# Nanobody substitutions against a response regulator receiver domain

The target is a response regulator receiver domain-containing protein from Alphaproteobacteria.

Target sequence: MKQQLVSIVEDDRFFRESMERLLRSLGYKVHAFPSASQFLSSPHLGETACLIADVNMPGMTGLALYKQLVDTGRRIPTILVTAFPNDIDRARALADGVVLYLAKPVDHSTLTQCLSEILAP

Starting nanobody: EVQLVESGGGLVQPGGSLRLSCAASGSISRVLTKAWYRQAPGKGRELVAGILRLGTTNYADSVKGRFTISRDNAKNTLYLQMNSLRPEDTAVYYCAFWMYDESAGNWTFYWGQGTLVTVSS

Predicted complex (target, then binder):
């Protein structure tokens, strides 16, 4: 089976590293980035099969990151996560094609199921 | 190539019901999300309801409890049951599939032509 790349964009180091460990334990290839800018500059951007991005980050937000990806023709299945869920932002994200908008803390079994839905052959 | 054809729109009185259908034909590949969007005159497009490949559903807050999304995978048909219709539900309703386009190597939204729903006395 091909090992699919999940990219993580999260500015909080502890949450970023925790997510990275979880996803690798589930068998995914993982690249983790502390900012949207670093993700967008990555030479592996085009290999990303699924993006998990925090909404609330300094500089470019997860919503802005997703919009930029769409605007440049890079339609990556994207899960947005946030500590501060908001009905207006949720409606906007889903209207723009974000796959899921999840409140932190993200339950591990929920994330595993969602990734299975996105990445299963 | 994929074609999505909506049907079931029309004029209905407030409190009434309609059932929309979306028939998909052509080269249907891996579908991540099937969804209903709507666009009222002078407004942006909004998600009404979506269903992921394994059955997870999302609803706009404005329609929750009144609308039900469903599908028949064997017939490649998506449905929207709309109950307790209100004048603010007046819009063109669009079917959308987010599918993997193997020739482009990318995920692509495919849209139907839309079906008009008018809720008016």
């Amino acid at each position: 089976m091909k090992q699919q790349l999940v990219s993580i964009v999260e500015d909080d180091r502890f949450f970023r590293e925790s997510m990275e460990r979880l996803l690798r334990s589930l068998g995914y290839k993982v690249h983790a980035f502390p900012s949207a800018s670093q993700f967008l500059s990555s030479p592996h951007l085009g290999e990303t099969a699924c993006l998990i991005a925090d909404v609330n980050m300094p500089g470019m937000t997860g919503l802005a990151l997703y919009k930029q990806l769409v605007d440049t023709g890079r339609r990556i299945p994207t899960i947005l996560v946030t500590a501060f869920p908001n009905d207006i932002d949720r409606a906007r994200a889903l209207a723009d094609g974000v796959v899921l908008y999840l409140a932190k803390p993200v339950d591990h079994s929920t994330l595993t199921q969602c990734l299975s839905e996105i990445l299963a052959p | 190539e994929v074609q999505l054809v909506e049907s079931g729109g029309g004029l209905v009185q407030p409190g009434g019901s309609l059932r929309l259908s979306c028939a998909a034909s052509g080269s249907i590949s891996r579908v991540l999300t099937k969804a209903w969007y709507r666009q009222a005159p002078g407004k942006g497009r909004e998600l009404v309801a979506g269903i992921l490949r394994l059955g997870t559903t999302n609803y706009a807050d404005s329609v929750k409890g009144r609308f039900t999304i469903s599908r028949d995978n064997a017939k490649n048909t998506l449905y929207l049951q709309m109950n307790s219709l209100r004048p603010e539900d007046t819009a063109v309703y669009y079917c959308a599939f987010w599918m993997y386009d193997e020739s482009a190597g990318n995920w692509t939204f495919y849209w139907g032509q839309g079906t008009l729903v008018t809720v008016s006395s």

All structures and binding outcomes here come from computational prediction, and none from an experiment.

## CDR2 and the helix carrying Glu117

The first candidate makes L52K and L54H in the nanobody's CDR2 (numbering is sequential along each chain). Leu52 rests against the target's Val99, Leu100 and Glu117, while Leu54 leans on Glu117 and hydrogen-bonds to it through its backbone. The pair ranks lower than the starting design, which remains the baseline. No reliable binding mode emerges, possibly because polar side chains replace a hydrophobic surface.

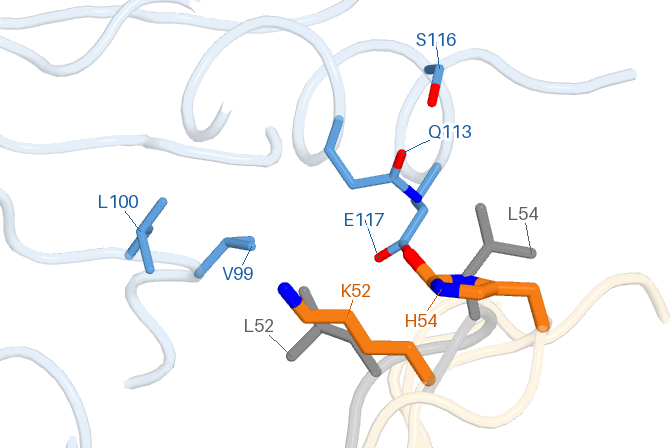
L52K and L54H near the target's Val99, Leu100 and Glu117, with old side chains gray, new ones orange and target residues blue. In every panel, a dashed line is a polar contact in that particular model; the discussion ignores those that don't recur across predictions.

Next, L54N is combined with L32I in CDR1, where leucine touches the target's Pro77 and Ile118. Predicted affinity falls. The docking is uncertain, so lost hydrophobicity at 54 cannot be separated from altered branching at 32.

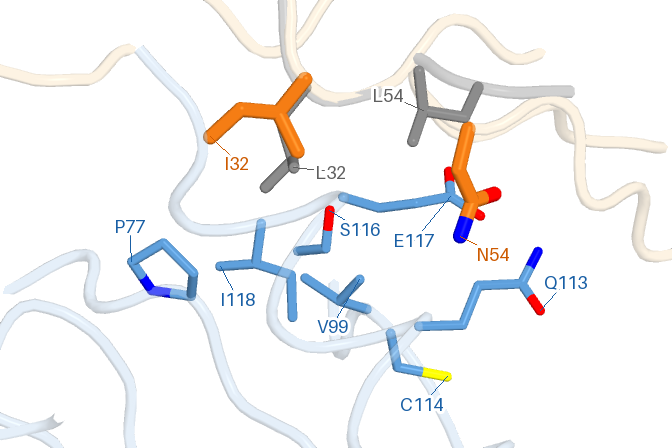
L32I and L54N, overlaid on the earlier pose, near the target's Pro77, Glu117 and Ile118.

L54F alone puts an aromatic ring in place of the leucine beside the target's Glu117. It comes out ahead in the prediction and becomes the baseline. Phe54 keeps the Glu117 contacts and reaches the target's Ala120, while neighboring binder Arg53 gains backbone partners in Ala120 and Pro121. The broader ring probably covers the helix end more fully.

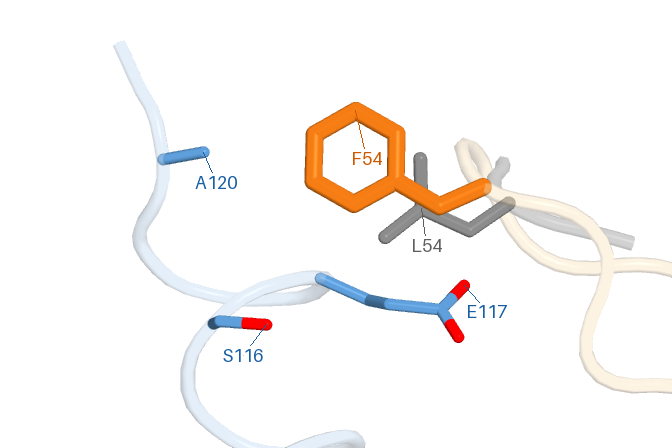
L54F beside the target's Ser116, Glu117 and Ala120.

## Around Val99 and the Arg75 loop

L52F and W98Y change a leucine touching the target's Val99 and Glu117 and a CDR3 tryptophan touching Arg75, Pro77 and Val99. This candidate is inferior by the score. Phe52 adds Leu100 and Tyr98 trades its packing for a hydrogen bond to the Arg75 backbone, but binder residues 53 and 54 lose their backbone bonds to Glu117. The ring at 52 may displace CDR2.

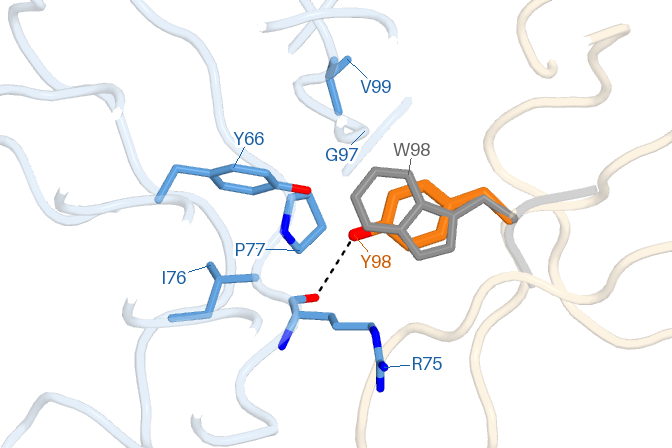
W98Y among the target's Arg75, Pro77 and Val99.

R30K alters an arginine that grazes the target's Ala120, and N106F replaces an asparagine bonded to the target backbone at Gly73 and Arg75. Together they are predicted to weaken binding. The complex is poorly defined, though phenylalanine's inability to make those side-chain hydrogen bonds is a plausible cost.

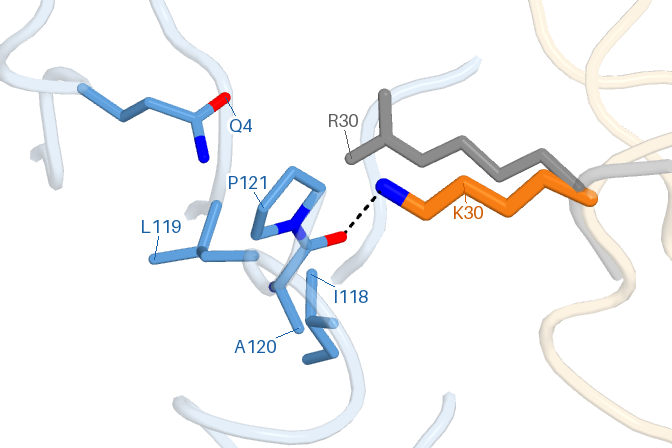
R30K near the target's Ile118, Ala120 and Pro121.

With L52H and F109E, the changes affect the leucine over the target's Val99 and Glu117 and a phenylalanine lying on Gly97. Predicted affinity falls sharply. No dependable pose results; burying a polar ring and a carboxylate at formerly nonpolar contacts could be the problem.

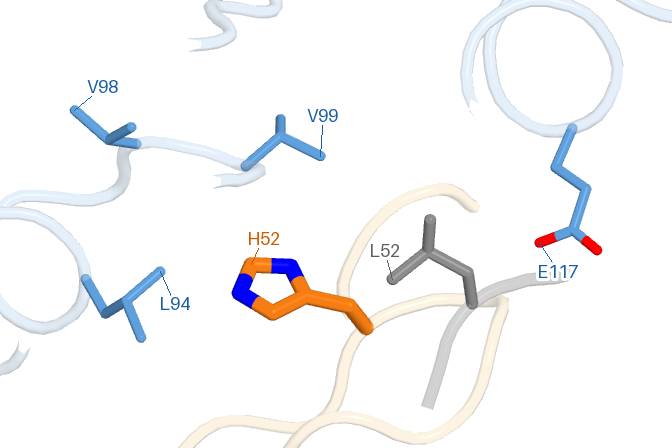
L52H near the target's Leu94, Val99 and Glu117.

## The Leu94 and Leu100 surface

T56L and N58I remove side chains that hydrogen-bond to the target's Glu117 and Arg90, respectively. The candidate ranks higher, and both substitutions carry forward. Leu56 now meets Leu100, and Ile58 meets Leu94 and Leu100. Covering these target leucines seems worth more than the lost bonds, which compete with water.

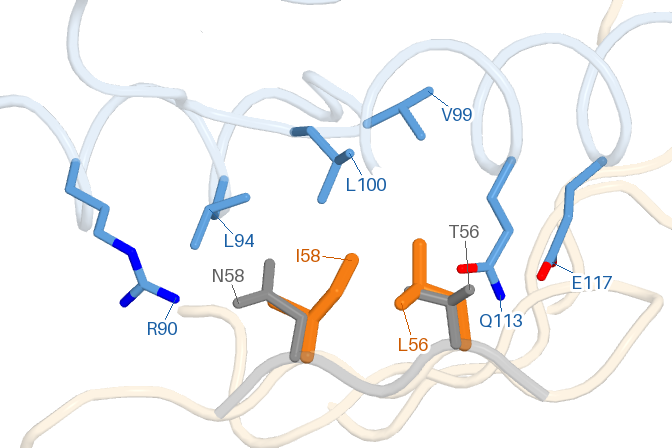
T56L and N58I near the target's Arg90, Leu94, Leu100 and Glu117.

## CDR3 and CDR1 around Pro77

W98Y returns, now with F109I. In this baseline, Trp98 contacts the target's Gly97 and Val99, and Phe109 contacts Arg75 and Gly97. Predicted affinity rises substantially, making this the new baseline. Tyr98 lies against Arg75 and Val99, while Ile109 and binder Trp107 both touch Arg75. Smaller side chains may let CDR3 settle along the nonpolar stem of that arginine, although neither substitution is isolated.

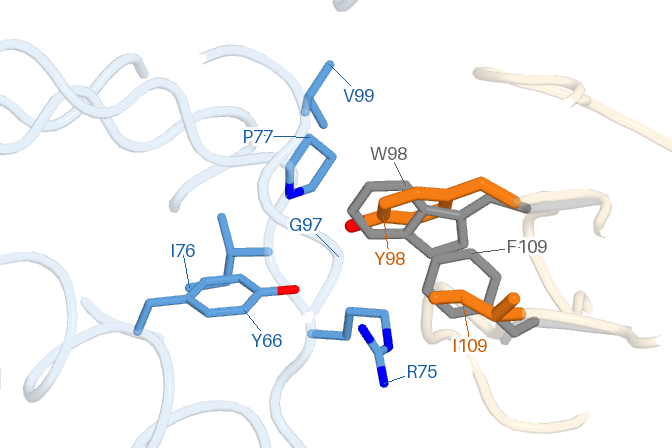
W98Y and F109I near the target's Arg75, Gly97 and Val99.

T33S trims a threonine that only brushes the target's Val99. Its partner, R53Y, replaces a residue hydrogen-bonded to Glu117 and to the backbone of Ala120 and Pro121. The pair comes out far behind in the prediction. With no trustworthy pose, a poorly fitting tyrosine and a lost methyl group are both only guesses.

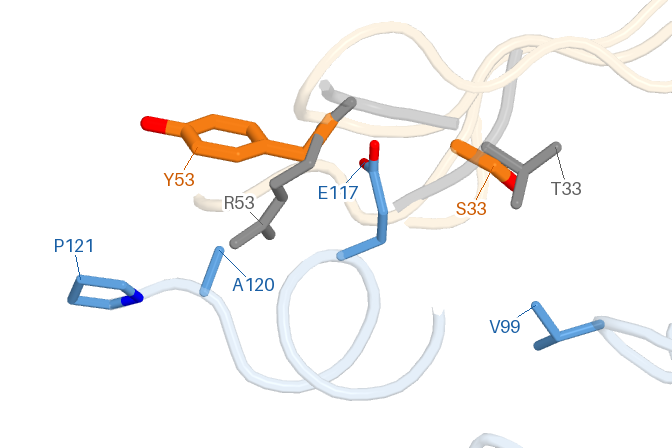
T33S and R53Y near the target's Val99, Glu117, Ala120 and Pro121.

L32F enlarges the leucine nestled among the target's Pro77, Val99 and Ile118, while I109V shortens the isoleucine on Arg75. This ranks much lower. Phe32 keeps the same partners, but Val109 has no consistent contact, binder Trp107 leaves Arg75, and Tyr98 slides from Val99 to Gly97. Crowding at 32 or insufficient reach at 109 could unseat CDR3.

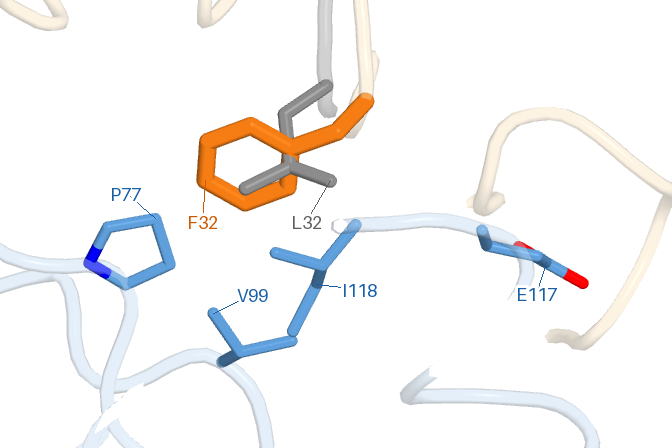
L32F among the target's Pro77, Val99 and Ile118.

## Position 52 and the interface edges

L52G strips the side chain that now rests on the target's Glu117, and T108V changes a threonine at the fringe of Arg75. The result is far inferior by the score. Gly52 hardly reaches Glu117, Val108 makes no lasting contact, and binder Leu32 and Tyr98 both lose Val99. Leu52 may therefore support the surrounding packing as well as making its own contact.

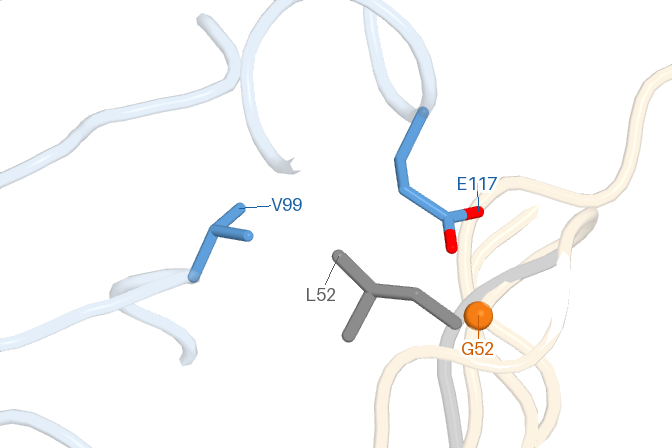
L52G near the target's Val99 and Glu117.

Y59V changes a residue whose backbone bonds to the target's Arg90, and T108K changes the threonine skimming Arg75. Predicted affinity is essentially unchanged, so the baseline stays. Both contacts persist, and binder Ile58 picks up Leu94. Such tolerance makes sense for a backbone bond and a peripheral side chain.

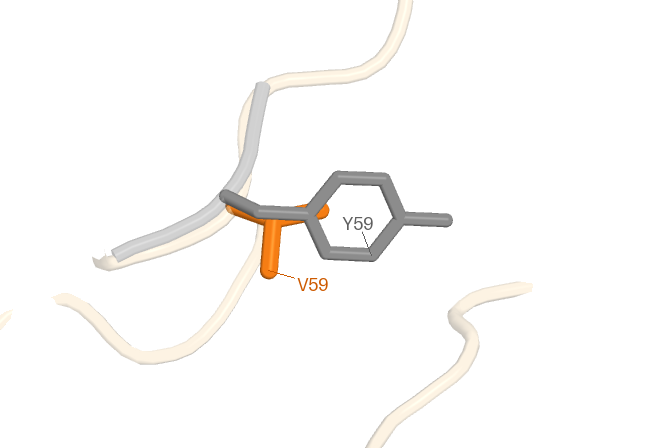
Y59V, with no target residue near enough to be drawn.

L32Y and T108G revisit the leucine among the target's Pro77, Val99 and Ile118 and the threonine near Arg75. They are predicted to weaken binding greatly. The placement is unreliable, but an aromatic ring may be too large at 32, and glycine could loosen CDR3.

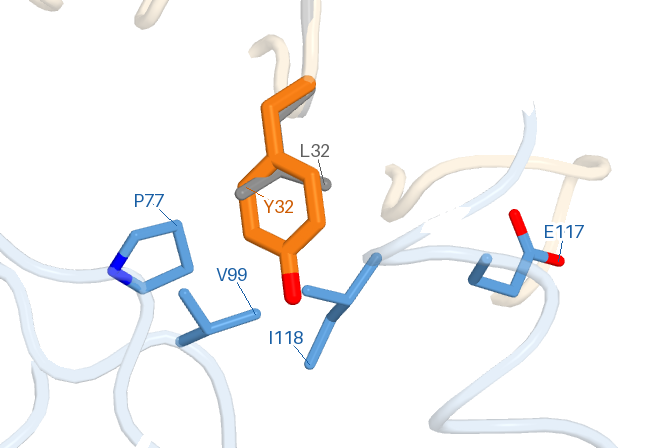
L32Y, overlaid on the earlier pose, near the target's Pro77, Val99 and Ile118.

Another candidate pairs L52F, at the leucine on the target's Glu117, with W107E, at the tryptophan covering Arg75 and Pro77. It ranks far lower. No convincing complex forms in the model. Glutamate might complement the arginine's charge, but it offers little of tryptophan's flat surface for packing against proline.

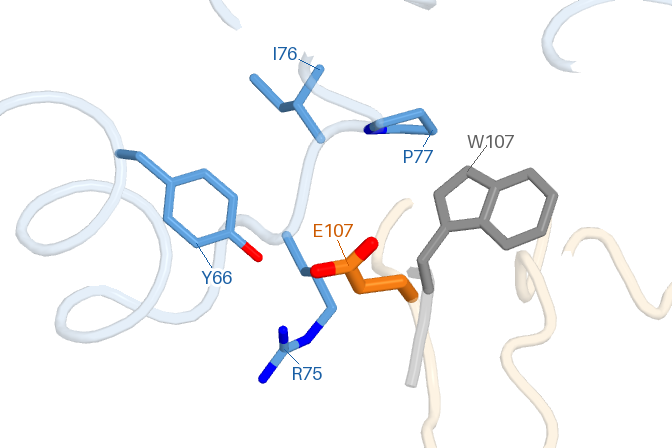
W107E, overlaid on the earlier pose, near the target's Arg75 and Pro77.

L52F by itself changes only that leucine on the target's Glu117. Predicted affinity falls. The ring contacts Val99 and Leu100 instead, so extra hydrophobic contact is evidently not enough. Leucine's shape probably fits better, and this substitution may account for part of both earlier losses that include it.

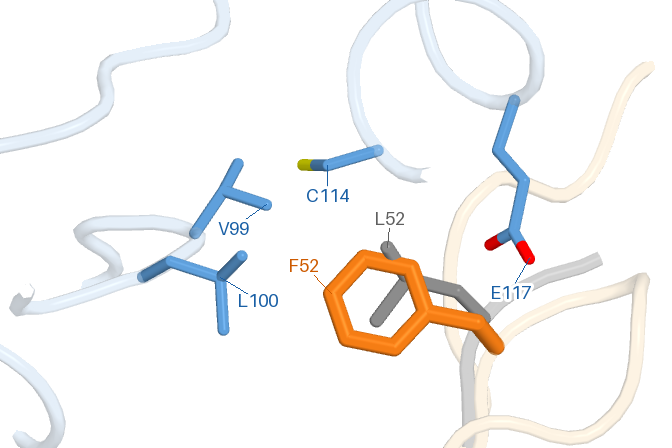
L52F near the target's Val99, Leu100 and Glu117.

N106E, also alone, replaces the asparagine bonded to the target backbone at Gly73 and Arg75. It comes out behind in the prediction. Glu106 only grazes Gly73, although binder Leu52 regains Val99. Glutamate is longer and lacks the amide hydrogen-bond donor, which likely matters more than any attraction to nearby arginines.

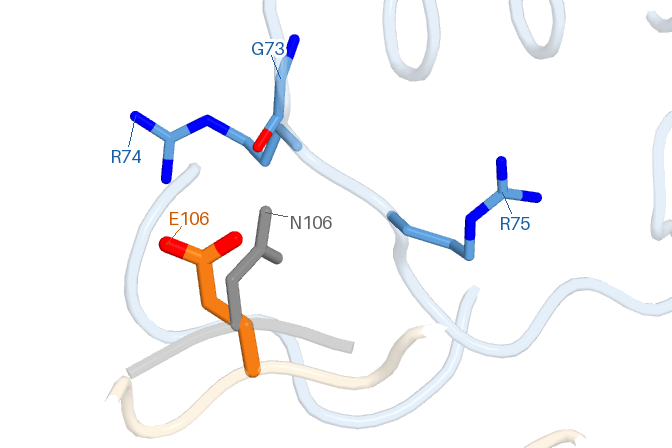
N106E beside the target's Gly73, Arg74 and Arg75.

## Between Val99 and the Glu117 helix

T33I enlarges the threonine just short of the target's Val99, and R53S shortens the arginine bonded to Glu117, Ala120 and Pro121. The pair is superior by the score and is kept. Ile33 now sits against Val99, and Ser53 touches and hydrogen-bonds to Glu117. Binder Leu52 gains Leu100, Trp107 exchanges Arg75 for Ile118, and Asn106 loses its Gly73 bond. Better hydrophobic filling and a compact polar partner for Glu117 may both contribute.

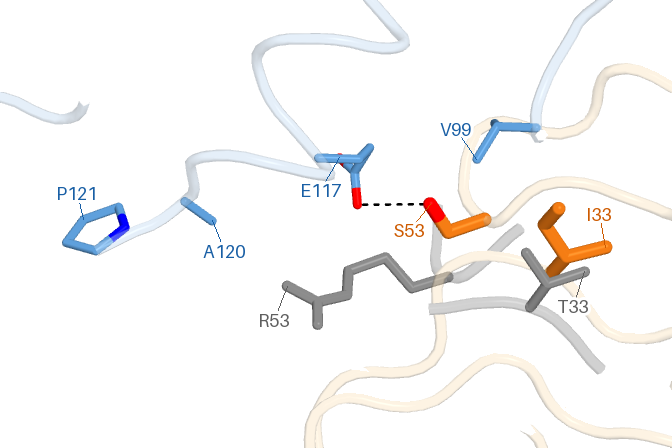
T33I and R53S near the target's Val99, Glu117, Ala120 and Pro121.

I33N makes the residue on the target's Val99 polar, while F54G removes a ring that now lies on Gln113 and Cys114. Predicted affinity falls steeply. Asn33 holds no stable contact, and Gly54 makes only a backbone bond to Glu117. Binder Leu32 shifts from Val99 and Glu117 to Pro77, and Leu52 from Leu100 to Glu117. Losing nonpolar surface in both loops is the likely cause.

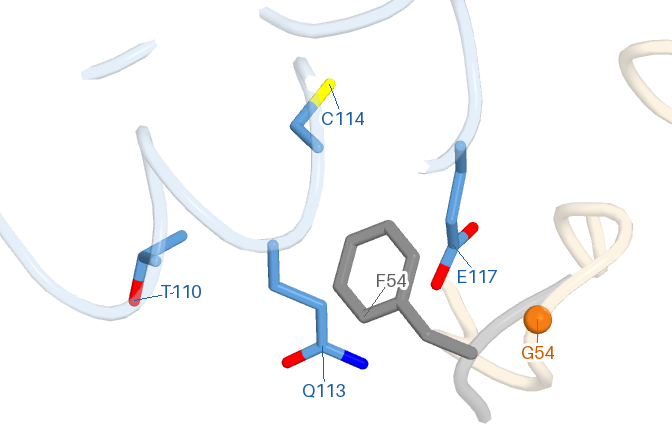
F54G near the target's Gln113, Cys114 and Glu117.

## What this target wants from a binder

The best design carries T33I, R53S, L54F, T56L, N58I, W98Y and F109I. It ranks far higher than the start, and its interface is predicted with confidence.

Final nanobody: EVQLVESGGGLVQPGGSLRLSCAASGSISRVLIKAWYRQAPGKGRELVAGILSFGLTIYADSVKGRFTISRDNAKNTLYLQMNSLRPEDTAVYYCAFYMYDESAGNWTIYWGQGTLVTVSS

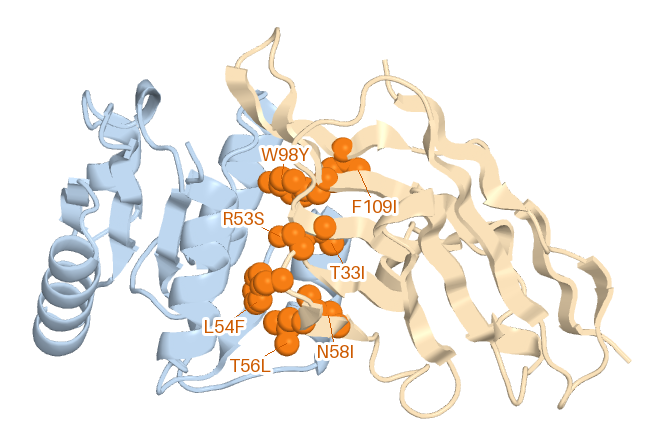
The final complex, with the target pale blue, the binder pale orange and side chains that differ from the start as orange spheres.

The predictions favor a mostly hydrophobic center with closely fitted side chains. Binder Leu32 and Ile33 cover the target's Val99, with Leu32 also reaching Ile118, and Leu52 covers Leu100. Tyr98, Trp107 and Ile109 together cover the target's Arg75 and Pro77. Unchanged framework residues Tyr37 and Leu47 meet the target's Leu94.

Along the target's Glu117 helix, the favored combination is a small hydrogen-bonding residue at binder position 53 and an aromatic ring at 54. Aliphatic residues at 56 and 58 help as a pair, although their direct contacts do not persist in the final model. Positions 59 and 108 tolerate valine and lysine together.

The predictions argue most directly against phenylalanine at 52 and glutamate at 106, each tested alone. Paired substitutions also caution against aromatics at 32, polar residues at 33, polar residues or glycine at 52 and 54, acids at 107 and 109, and shortening Ile109.